# Reshaping a nanobody against a DUF5655 domain-containing protein

Our target was a DUF5655 domain-containing protein from Bacteroidota.

Target sequence: MDYIAENPRIAHFFAGKSDITKSLFNHFIAEYYKIGHLHLVPTKTMIALATTGDDGPRIAWVSQLGKNFVHVVFPFRQLYPDNLCFTKMGQVPGSNQYNHHFRMYNPEDVNAEVKKFMKLAYKELG

Starting nanobody, numbered sequentially along the chain: QVQLQESGGGLVQAGGSLRLSCAASGILISNSVLAWYRQTPGKQRERIAIIKASGETKYVDSVKGRFTISRDDAKNTMYLQMNSLIPEDTAVYYCNLWKKIRGVWLEFWGRGTQVTVSS

Modelled complex:
């Protein structure tokens, strides 16, 4: 499934990006659609993943599209330090938002642990 | 003042072993989640092993079966036993501590120790 082609509002984020990066994005979104429906909402610098419509709760952010990776941030309301999949975790100052950073280099990086947190974000934030 | 001090890094031939230590001061490691990260130049740090307060451990596939994380709460130290080393294990290794104190999560890092595995 080509979610970039199906979502022309986000197409500009992929200008000049490799086929590898586009394929990783599409794989991540396909895995998320197995959990539930999403709206891919462009912001100035990022692609928001929202439930219940374009103005609905944000459950994740595609914050960077790299040379050969996709970087995703899960804005959980508490810290989950018991993981292998998040390269960086931290509290947003003055809030109950704890950003958990996942960097995907291969389709296999969306493993059972990552899917657990993808489901958790859908349940807790959606 | 909290400090995490790594030791035990160095140069080793492929197939060799090293034992890294991370000694904590100014904070007790009890009831913490402890981790080892590693970083190669030009890449983001990766989390390679964790050990919970319970003693339960998890490892990324690239080190599973070769590396063993452990903790000694009485000595306030965690360890990483690294066996069957390969050149791809060359990195700066960092210890990391997360602990919830009075409802607040605190994170601490060591300064890192270089591990170099020659072919």

Every structure and outcome here came from a computed prediction, and none was measured.

## Trial 1: K52R, W105E and E107D

Honestly, the K52R, W105E, E107D mutant looked like a big step backward in predicted binding. In the incumbent, our best design so far, Lys52 in CDR2 formed a salt bridge with the target's Asp82. In CDR3, Trp105 lay against the target's Leu79 and Pro81, and Glu107 grazed its Met89. The variant had no reliable placement. A charge facing that nonpolar patch was a plausible culprit, but three things had changed at once.

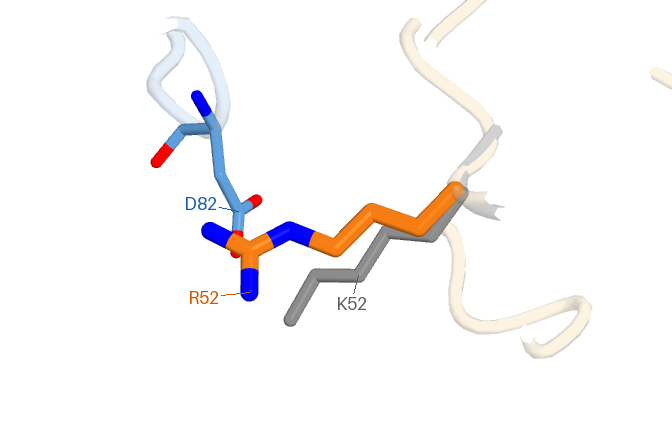
K52R near the target's Asp82, overlaid on the earlier pose, with the old side chain gray, the new one orange and target residues blue. Here and below, any dashes link polar atoms that lie close in one sampled model; a bond that most other predictions lack is treated as absent in the text.

## Trial 2: V33I, W98E and E107Y

Predicted binding strength for the V33I, W98E, E107Y variant seemed far lower than for the incumbent. The binder's Val33, in CDR1, had rested on the target's Pro81, while Trp98, in CDR3, had covered its Leu79, Pro81 and Met89. No trustworthy complex emerged. I would suspect the trade of a broad ring for a carboxylate, without excluding the other changes.

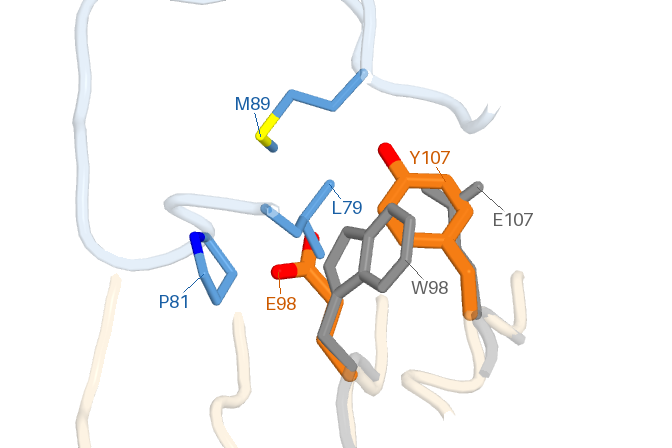
E107Y and W98E overlaid on the earlier pose, with the target's Leu79, Pro81 and Met89.

## Trial 3: E107L

In the E107L variant, the binder's modelled hold on the target was weaker. You might expect leucine to suit the target's Met89, but it only brushed that residue, as glutamate had. The contacts did not explain the loss.

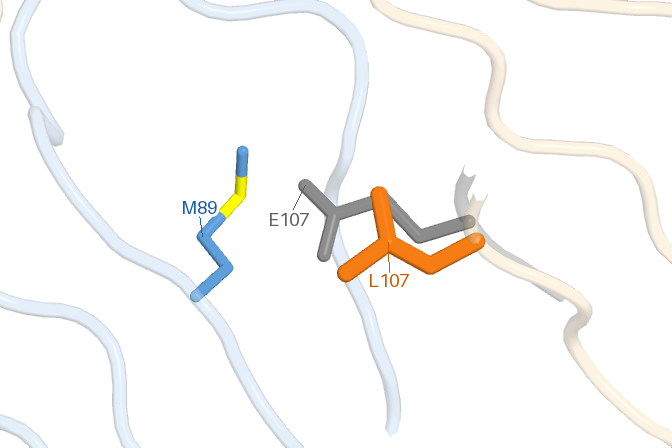
E107L beside the target's Met89.

## Trial 4: V33M, I50F and K58L

The V33M, I50F, K58L variant's predicted grip was much looser than before. In CDR2, Ile50 had sat against the target's loop of Asp82, Asn83 and Leu84, and Lys58 had paired with Asp82 and leaned on Leu84. The new arrangement was uncertain. Bulkier residues at 33 and 50 may have crowded the loop, though no change was isolated.

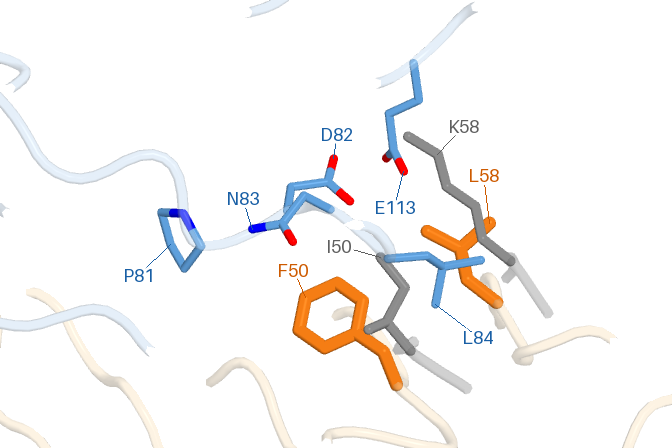
I50F and K58L with the target's Pro81, Asp82, Asn83, Leu84 and Glu113.

## Trial 5: K58I, Y59K and W105Y

If we applied K58I, Y59K and W105Y, predicted binding went down sharply, leaving no dependable pose. Together these removed the charge that paired with the target's Asp82, replaced a CDR2 tyrosine that skimmed its Leu84, and shrank the ring over its Leu79 and Pro81. Any of them could have contributed.

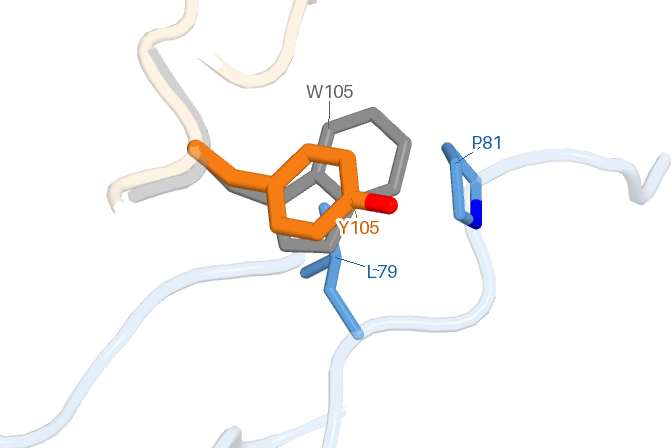
W105Y overlaid on the earlier pose, with the target's Leu79 and Pro81.

## Trial 6: I50Y

Consider I50Y, which worsened predicted binding. Tyrosine met the same target residues as isoleucine, Asp82 through Leu84, and the binder's framework Gln44 gained packing against the target's Thr87. The larger ring found no new partner, so perhaps it was simply too bulky here.

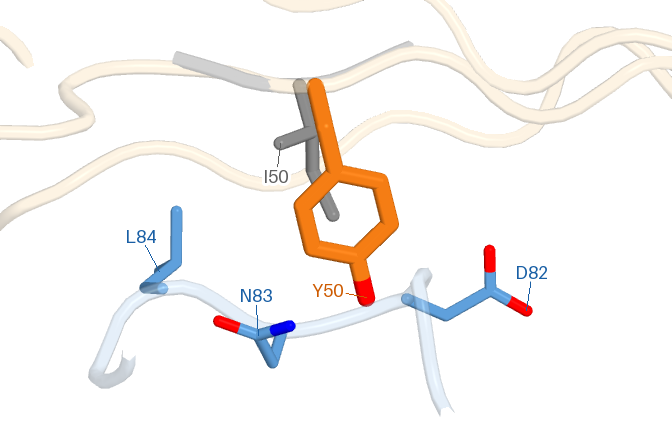
I50Y with the target's Asp82, Asn83 and Leu84.

## Trial 7: W105V

Honestly, the W105V mutant looked like a major setback in the prediction. With this one change, the binder no longer settled convincingly on the target. Valine is nonpolar too, so I would infer that the target's Leu79 and Pro81 needed the reach and broad face of tryptophan.

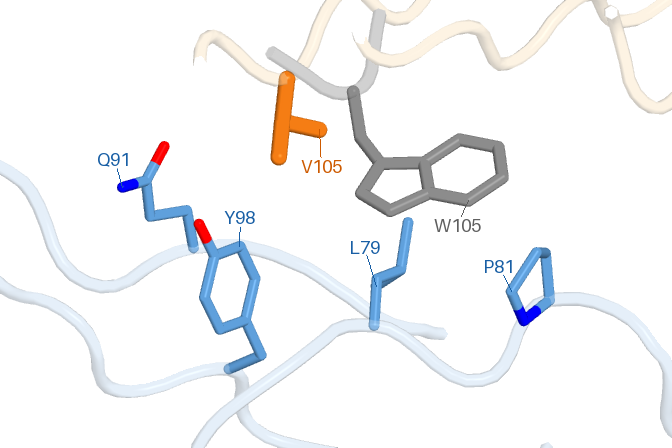
W105V with the target's Leu79, Pro81, Gln91 and Tyr98.

## Trial 8: Y59H, W98F and K100R

Predicted binding strength for the Y59H, W98F, K100R variant seemed higher, and it became the incumbent. The binder's Phe98 covered the target's Leu79, Pro81 and Met89, just as tryptophan had. His59 still only skimmed the target's Leu84, and position 100, in CDR3, made no lasting contact as either residue. The smaller ring may have fitted better, but the contacts could not tell us which change helped.

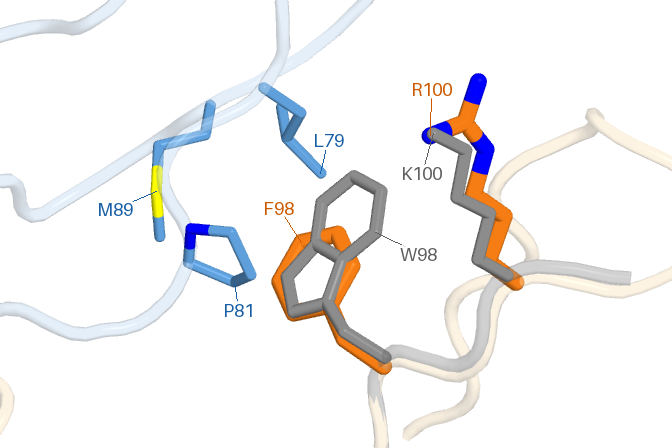
W98F and K100R with the target's Leu79, Pro81 and Met89.

## Trial 9: I50V

In the I50V variant, the modelled hold on the target was stronger, so we carried it forward. Isoleucine had pressed on the target's Asp82, Asn83 and Leu84, whereas valine touched those and Pro81 only lightly. Set that beside the tyrosine result, and this position seemed to favor a small side chain that left the loop some room.

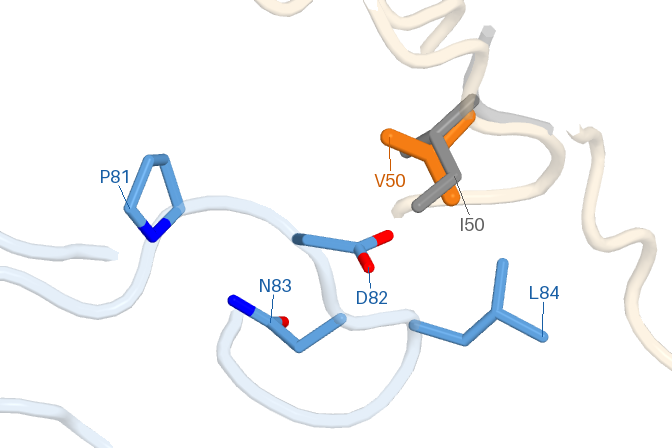
I50V with the target's Pro81, Asp82, Asn83 and Leu84.

## Trial 10: K58L

The K58L variant's predicted grip was hardly tighter or looser than before, and we kept the lysine. In the incumbent, Lys58 bridged to the target's Asp82 and Glu113, but also sat near its like-charged Lys116. Leucine gave up all of that and nestled against the target's Asn83 and Leu84.

Elsewhere in the binder, Lys52 lost its salt bridge and Arg47 its packing on Leu84, while Tyr37 gained a hydrogen bond to the backbone of the target's Thr87. Gains and losses apparently cancelled.

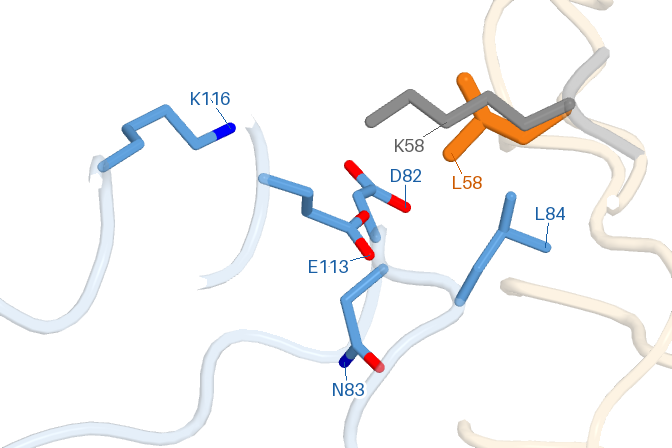
K58L with the target's Asp82, Asn83, Leu84, Glu113 and Lys116.

## Trial 11: F98Y

When we applied F98Y, predicted binding went down. Notice that tyrosine kept the packing on the target's Leu79, Pro81 and Met89, and even added a hydrogen bond to the Met89 backbone. Burying a hydroxyl means stripping away its water, and that may have cost more than the bond repaid.

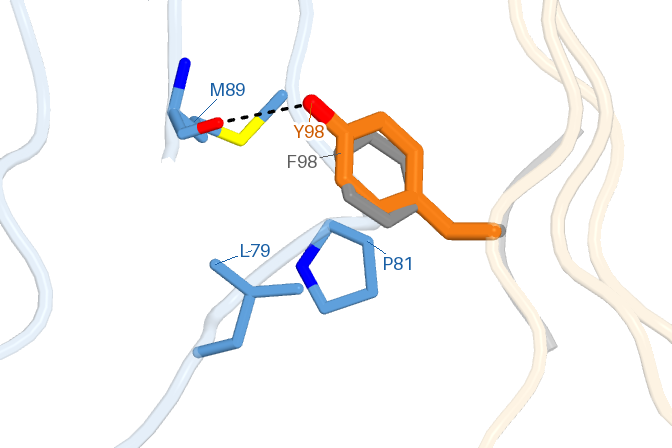
F98Y with the target's Leu79, Pro81 and Met89.

## Trial 12: V50I, S54T and H59Y

Now consider V50I, S54T and H59Y, which together lowered predicted binding. The binder's Ile50 pressed on the target's Asp82 and Asn83, and Lys58 lost both salt bridges. Position 54, in CDR2, still had no steady partner, and Tyr59 grazed the target's Leu84 as histidine had. The result fitted the earlier preference for valine, though the other changes may have mattered.

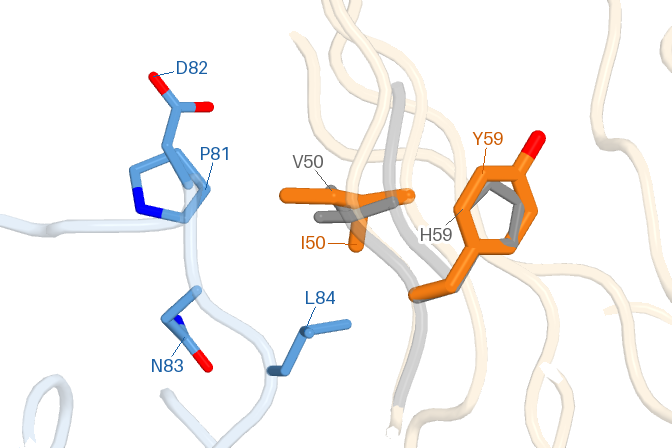
V50I and H59Y with the target's Pro81, Asp82, Asn83 and Leu84.

## Trial 13: F98E

Honestly, the F98E mutant looked like a long step backward in computed binding, with no credible docked pose. Phenylalanine had faced the target's Leu79, Pro81 and Met89, whose side chains offer nothing to offset a charge. That mismatch could also have contributed in trial 2.

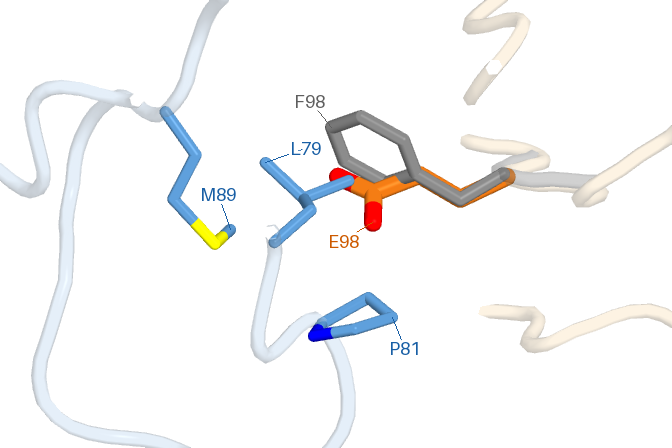
F98E overlaid on the earlier pose, with the target's Leu79, Pro81 and Met89.

## Trial 14: F98L

Predicted binding strength for the F98L variant seemed far below the incumbent's. Leucine still reached the target's Leu79 and Pro81, but lost Met89. Being nonpolar was apparently not enough, and it seemed to take a ring to span all three.

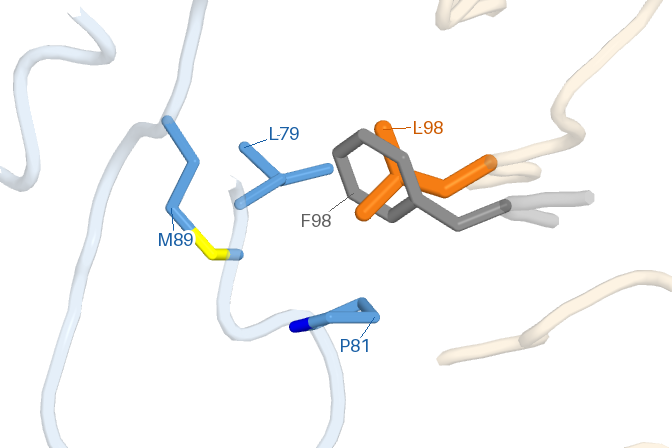
F98L with the target's Leu79, Pro81 and Met89.

## Trial 15: V50K, F98S and W105F

In the V50K, F98S, W105F variant, the modelled hold was much weaker, and the binder's position was unresolved. A long, charged residue replaced the small valine, while both side chains over the target's Leu79 and Pro81 shrank. Earlier trials gave us reason to suspect each change.

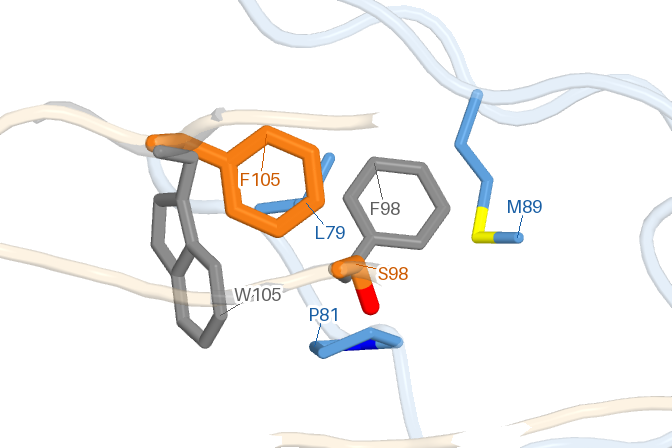
W105F and F98S overlaid on the earlier pose, with the target's Leu79, Pro81 and Met89.

## Trial 16: V33L, H59D and F98Q

The V33L, H59D, F98Q variant's predicted grip was far looser than before, again without a reliable complex. It enlarged the residue on the target's Pro81, put an acid near its Leu84, and made position 98 polar. Losing that ring was my leading suspect, though these changes were not separated.

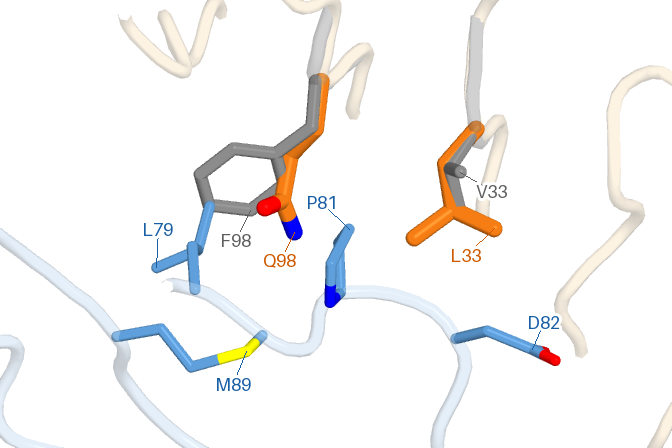
F98Q and V33L overlaid on the earlier pose, with the target's Leu79, Pro81, Asp82 and Met89.

## Trial 17: K52N

When we applied K52N, predicted binding went up, and the change was kept. Asparagine stayed against the target's Asp82, with a hydrogen bond in place of the salt bridge. The binder's Tyr37 gained a hydrogen bond to the target's Thr87 backbone, although Arg47 lost its packing on Leu84 and Glu56 came near the like-charged Asp82. With Lys58 already pairing with that aspartate, a short, neutral donor may have suited it better than a second flexible lysine.

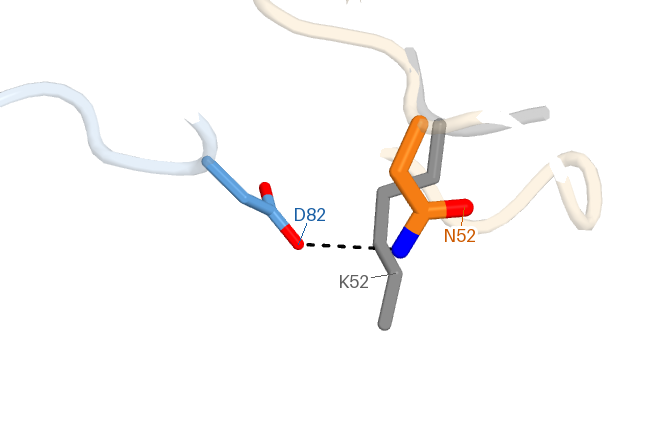
K52N beside the target's Asp82.

## What this target wants from a binder

The best design carried I50V, K52N, Y59H, W98F and K100R. It had a confidently modelled interface and was predicted to bind far better than the start.

Its sequence: QVQLQESGGGLVQAGGSLRLSCAASGILISNSVLAWYRQTPGKQRERIAVINASGETKHVDSVKGRFTISRDDAKNTMYLQMNSLIPEDTAVYYCNLFKRIRGVWLEFWGRGTQVTVSS

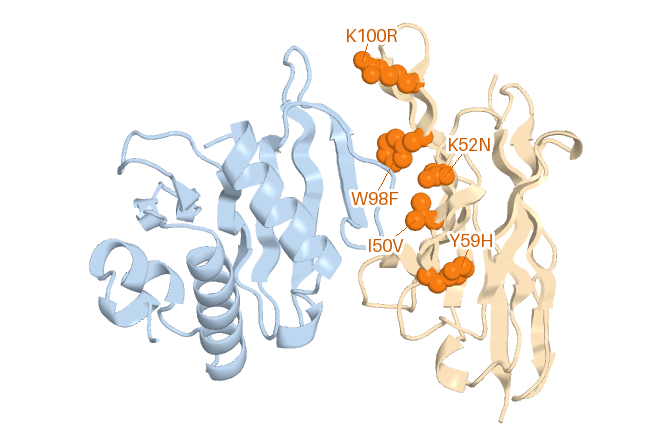
The final complex, with the target pale blue, the binder pale orange and the side chains that differ from the start as orange spheres.

So what did the predictions favor? First, aromatic cover for the target's nonpolar patch: the binder's Phe98 across Leu79, Pro81 and Met89, and Trp105 over Leu79 and Pro81, with Val33 alongside.

Second, they favored compact residues against the target's Asp82 to Leu84 loop, with valine at binder position 50 and asparagine at 52. Lys58 supplied a salt bridge to Asp82, though leucine did about as well when tried alone. The framework contributed too, through Arg47 bonding to the backbone of the target's Pro81 and Asn83, Tyr37 meeting Thr87, and Val60 resting on Leu84, but those positions were never varied.

The predictions argued against glutamate, leucine or tyrosine at binder position 98, valine at 105, bulk at 50 and leucine at 107. At this site, they seemed to reward a side chain of the appropriate size more than an added contact.